# Substitutions in a minibinder against a Hymenobacter DUF4369 domain-containing protein

The target is a DUF4369 domain-containing protein from Hymenobacter.

Target sequence: MNYYFLGFLALAPWLAQAQSTYTYLIKGKVGHLTAPAKVYLVYGPQVLDSAALKNGQFELKGTTQWPHSAELVLERQGRLKEGLVNKRYVKSPDRASLFLEPGPVVVASADSLVEAHVSGGQLTGDYQRLQTSLKPVISQLKTARSQAQFDAASRQYGQAELAFVKANPTSWVSLEVLQQLRMFGPP

Starting binder sequence: MRSFEELSEEEKEEFKKLLRKLLEEQYKKAPSEAKEPLKEFFKERGKAGSELGKIFEEIFEKK

A model of the two together, with the target as the first chain:
């Protein structure tokens, strides 16, 4: 039996894990920023990709195993580390949320990602509508002074998510909402 | 905040119906090469004991 042949077959599962069938394309402009500023594509603690800014312009494209949410992070010194593994999660206000989809998803801002206009993708649009519906409830959660206020806001949060899922029965955003809710699984 | 157990039994059943429809639509629309990875993704959730995975198994594994 040829050991080189068996070794090659043992690597095939890793190639299958890297196989991704959904594409994404993100195009943007953030003012006139240039090096060393960079835009990072992050998913939770993981940096998926990054792009240099050239006269404010950047592009991120690639593949994913399924559509899911992600964030863009503008780091003006180009020094964002994968420090979320080191529990240094970057909570910069210079973020914009989107969904990984063929798009293109278009991001435009004069200076920062927190004020960016994000458009162009159906799933990103769905995701923005969900975020808009949650915004007043998130504000109530932040200002809650009692357990009763917190509990009421928490119930409203769940009801807003349920309403979104009912209104968007074919969206990957609805699947992500349901998947992320502990309503269907253990911790 | 995100607790399925806080829902009434009627709300729980409505969620299960919506989830079943969502999973069926996403599976039907998925590219051929994505279908097996998609099955595996949701099957892994079911092995973690979630109701989501149990519903997925009912839809795609057929007992």

All structures and binding effects described here were predicted by computer, not measured in a laboratory.

## A to S at position 34

Binder A34, in helix 2, had no assignable contacts because the starting design could not be docked reliably. Predicted binding was essentially unchanged. The serine mutant's placement was just as uncertain, and it was dropped.

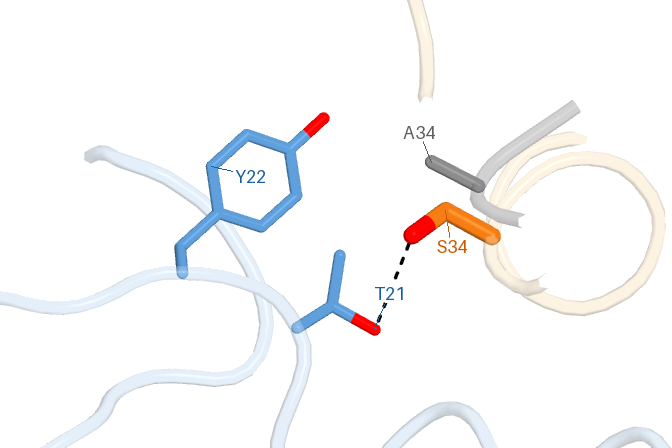
A to S at position 34 near target T21 and Y22, with the old side chain gray, the new one orange and target residues blue. Only one of the repeated predictions is pictured each time, with dashes for its possible hydrogen bonds; the text counts only contacts that most of the models share.

## E to M at position 14, E to Q at 25, E to Y at 51

Binder E14 and E25 (helix 1) and E51 (helix 3) likewise lacked known partners. This mutant was inferior by the score and was discarded. It still had no reliable placement, so contacts could not explain why.

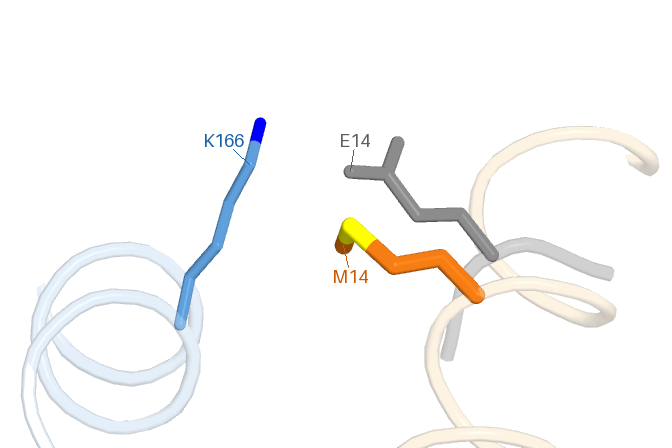
E to M at position 14, with target K166.

## S to P at position 32, E to G at 33

Binder S32 and E33, at the start of helix 2, had no established contacts either. The pair was predicted to bind better and became the best design so far. The binder now docked, with P32 grazing target S20 and G33 forming a backbone-to-backbone hydrogen bond with it. Rigid proline beside flexible glycine may have shaped the backbone for that bond, though neither was tested alone.

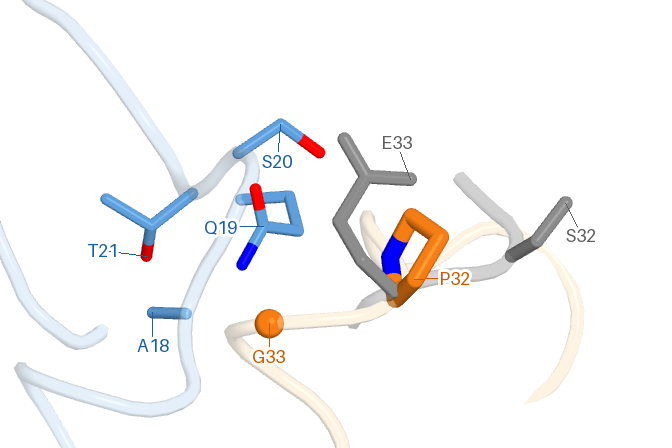
The substitutions at positions 32 and 33, with target A18, Q19, S20 and T21.

## A to S at position 34, with P32 and G33 present

Binder A34 now rested against target Y22. Predicted binding was improved, and serine was kept. S34 retained Y22 and hydrogen-bonded to the target's Q65 backbone, while the binder shifted, bringing its A30 onto Y22. The hydroxyl probably helped only once this end of the helix was positioned.

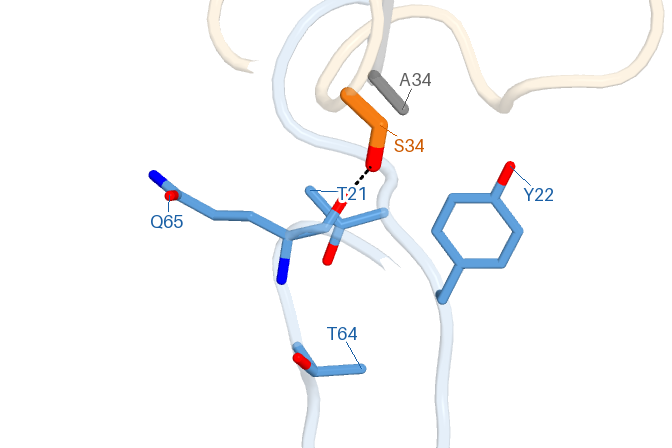
A to S at position 34, with target T21, Y22, T64 and Q65.

## L to F at position 18

Binder L18, in helix 1, lay against target K166. Phenylalanine was expected to reduce affinity and was rejected. It reached target V165 and P169 too, but binder F15 lost K166, suggesting that the bulkier ring disturbed neighboring packing.

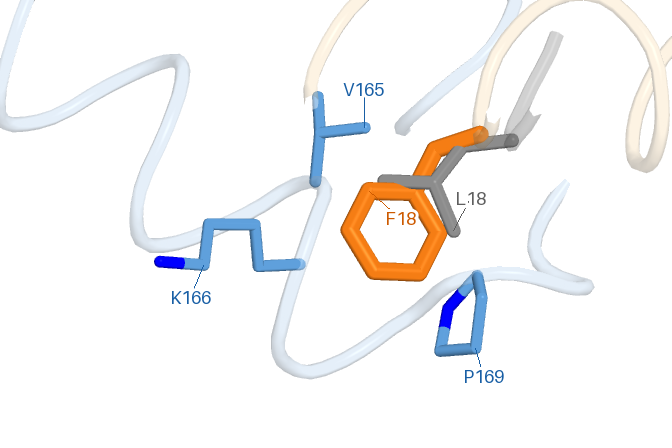
L to F at position 18, with target V165, K166 and P169.

## R to K at position 2, L to V at 22

Binder R2, in a loop, brushed target M183, while L22 in helix 1 contacted T170, S174 and L175. The mutant was predicted to bind worse, so neither substitution was retained. K2 had no persistent partner, and V22 touched target P169 and L175. Either change could have been responsible.

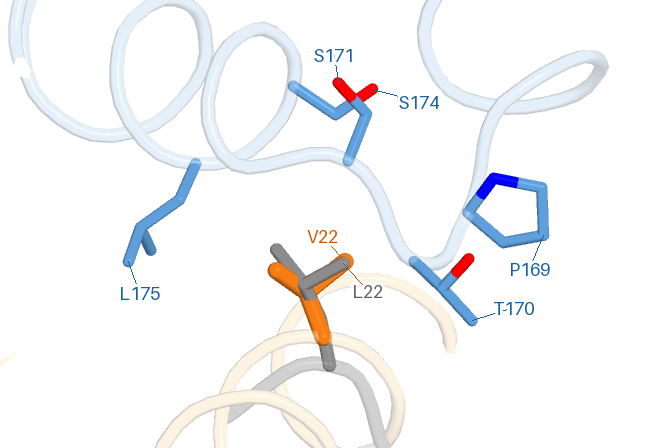
L to V at position 22, with target P169, T170, S171, S174 and L175.

## L to A at position 38, F to Y at 42

In helix 2, binder L38 nestled against target W66 and W172, and F42 against L175. Predicted binding was reduced, and both were dropped. The binder shifted, A38 hardly reached W66, and Y42 traded L175 for packing and a hydrogen bond with target Q179. That bond probably could not repay the lost hydrophobic contact.

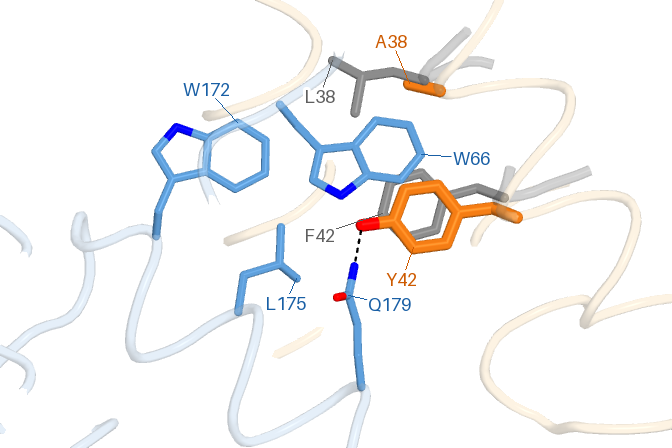
The substitutions at positions 38 and 42, with target W66, W172, L175 and Q179.

## E to D at position 6, F to V at 41, F to M at 42

Binder E6, in a loop, skimmed target R155; F41 in helix 2 contacted W66 and Q179, and F42 contacted L175. The combination was expected to hurt and was set aside. D6 behaved like E6, but V41 kept only W66, M42 made no lasting contact, and binder L38 lost W66. Removing both rings plausibly loosened this hydrophobic cluster.

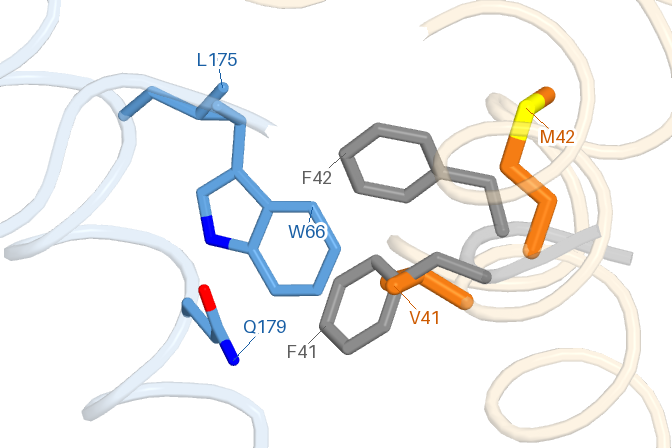
The substitutions at positions 41 and 42, with target W66, L175 and Q179.

## L to E at position 23

Binder L23, in helix 1, sat against target L175. Glutamate was predicted to bind far worse and was rejected. The binder no longer docked reliably, probably because burying a charge against a leucine is costly.

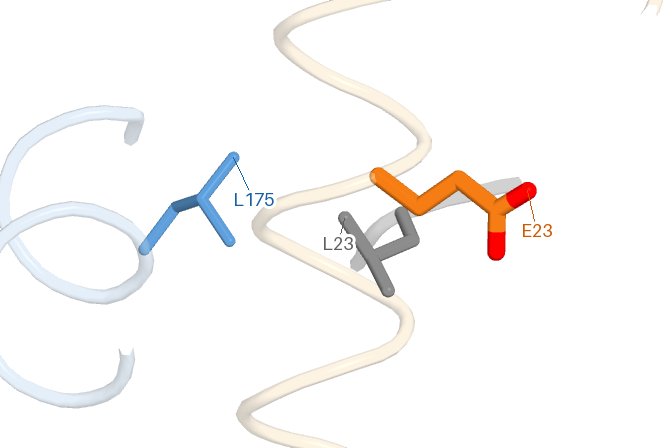
L to E at position 23, overlaid on the earlier design's pose, with target L175.

## Q to N at position 26

Binder Q26, in helix 1, hydrogen-bonded to the target's T170 backbone and to W172, against which it also packed. Predicted binding stayed about level, so glutamine remained. The shorter N26 lost the T170 bond but kept W172 and touched L175, and binder F4, F15 and K16 gained contacts, perhaps evening things out.

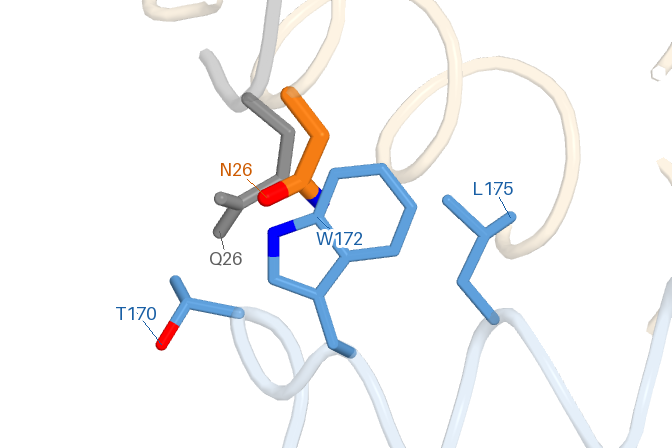
Q to N at position 26, with target T170, W172 and L175.

## E to N at position 25, L to M at 38, G to I at 49

Binder E25 grazed target T170, L38 contacted both tryptophans, and loop residue G49 had no regular partner. This mutant was superior by the score and became the best design so far. N25 made no stable contact, M38 kept W66 and W172, and I49 brushed target L181. The binder shifted, bringing F15 onto target M183 and L18 onto V165. Better seating may explain the gain, but no single substitution could be credited.

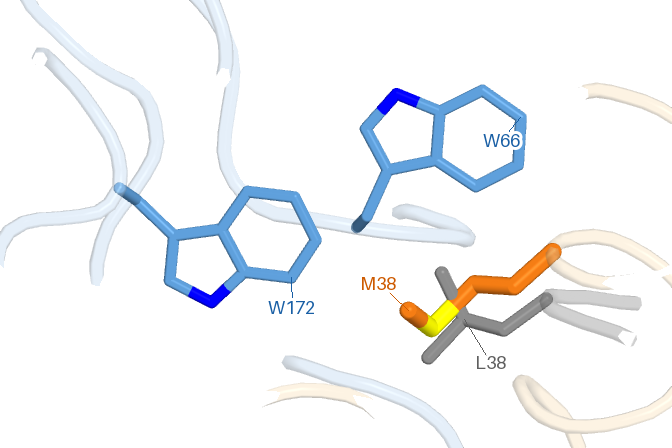
L to M at position 38, with target W66 and W172.

## Q to N at position 26, P to A at 37

Binder Q26 still bonded to target T170 and W172 and also touched L175; P37, in helix 2, leaned on Q65. Together the substitutions were expected to enhance affinity, and both were carried forward. Of those partners N26 kept only W172, while A37 added target W66. Removing a proline may have steadied the helix, as asparagine alone had been neutral, although in an earlier background.

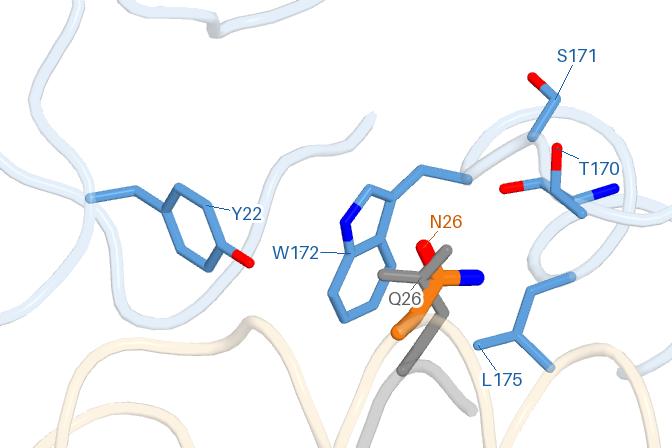
Q to N at position 26, with target Y22, T170, S171, W172 and L175.

## L to N at position 18, L to V at 19, L to I at 22

Along helix 1, binder L18 touched target V165, L19 touched L178, and L22 spanned P169, T170, S174, L175 and L178. Predicted binding was sharply reduced, and the mutant was discarded. N18 and V19 kept their partners, but I22 lost T170 and L178, and binder E14 lost its salt bridge to target K166. All three new residues favor helices less than leucine, and asparagine is polar, which together may have weakened this face.

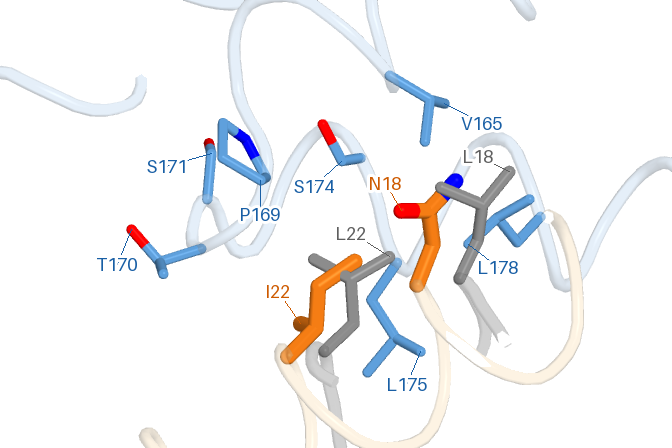
The substitutions at positions 18 and 22, with target V165, P169, T170, S171, S174, L175 and L178.

## K to Y at position 29

Binder K29, late in helix 1, made only glancing contact with target Y22. Tyrosine was far inferior by the score and was not kept. It grazed Y22 just as lightly, while the binder shifted and its F15 exchanged target L181 for L162. The local contacts did not explain so large a drop.

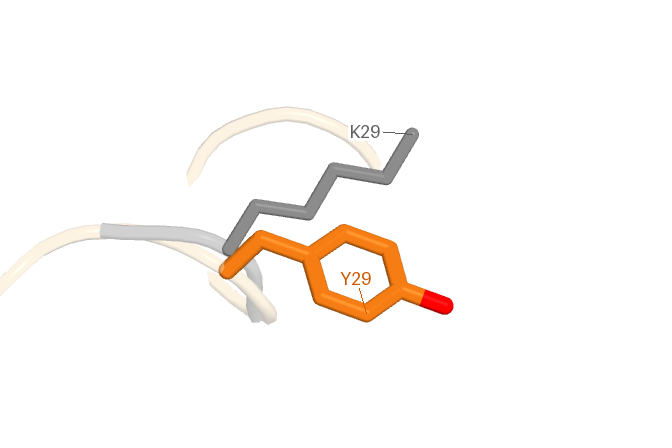
K to Y at position 29, with no target residue close enough to draw.

## L to V at position 22

Binder L22 still spanned target P169, T170, S174, L175 and L178. Valine was predicted to bind better and was kept. It retained all but T170, binder N25 gained a hydrogen bond to the P169 backbone, and E14 settled against target L162 and F184. The smaller side chain may have let the helix sit closer. Its earlier loss could have reflected the accompanying lysine at position 2 or the different background.

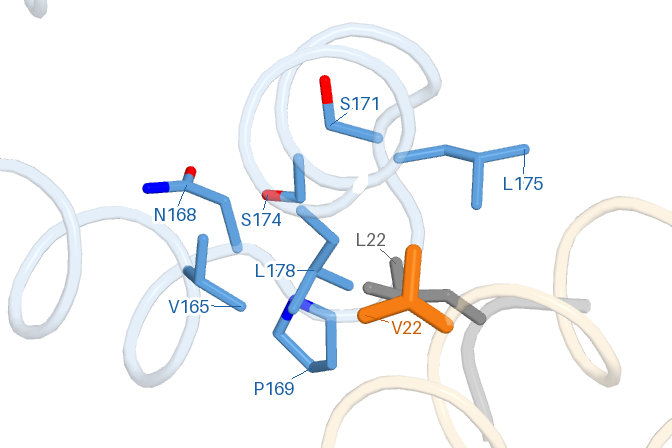
L to V at position 22, with target V165, N168, P169, S171, S174, L175 and L178.

## What this target wants from a binder

That mutant was the best overall, far superior to the start by the score, with a confidently predicted interface.

Final binder sequence: MRSFEELSEEEKEEFKKLLRKVLENNYKKAPPGSKEAMKEFFKERGKAISELGKIFEEIFEKK

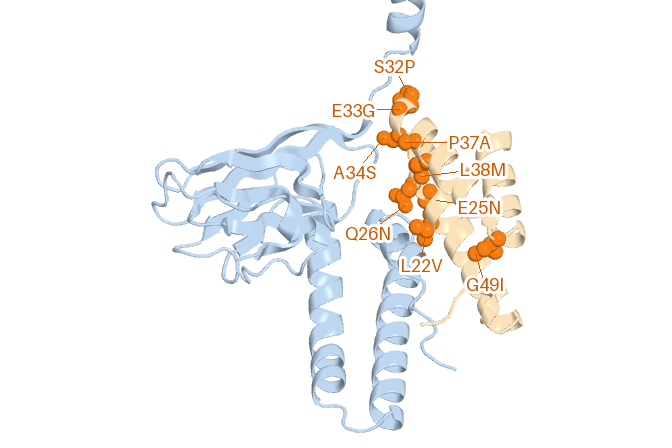
The final complex, with the target pale blue, the binder pale orange and side chains that differ from the start as orange spheres.

The predictions favored two hydrophobic binder surfaces. On helix 1, F15 covered target L178, L181, M183 and F184, L18 met V165, compact V22 fitted between P169 and L178, and L23 met L175. On helix 2, M38 and F41 engaged the target's tryptophan patch, and F42 touched L175.

Around these, they favored polar groups that reach the target's backbone: binder R2 to F184 and G185, N25 to P169, N26 to S171, K29 to T170 and S34 to Q65. Binder E14 paired with target K166, while P32 and G33 together brought the backbone against target S20.

They disfavored glutamate at binder position 23 and aromatic rings at 18 or 29. Combinations that shrank position 38, replaced the phenylalanines at 41 and 42, or changed the leucines at 18, 19 and 22 together also fared worse. Context mattered, so a substitution that looks neutral in one design can be worth retesting in another.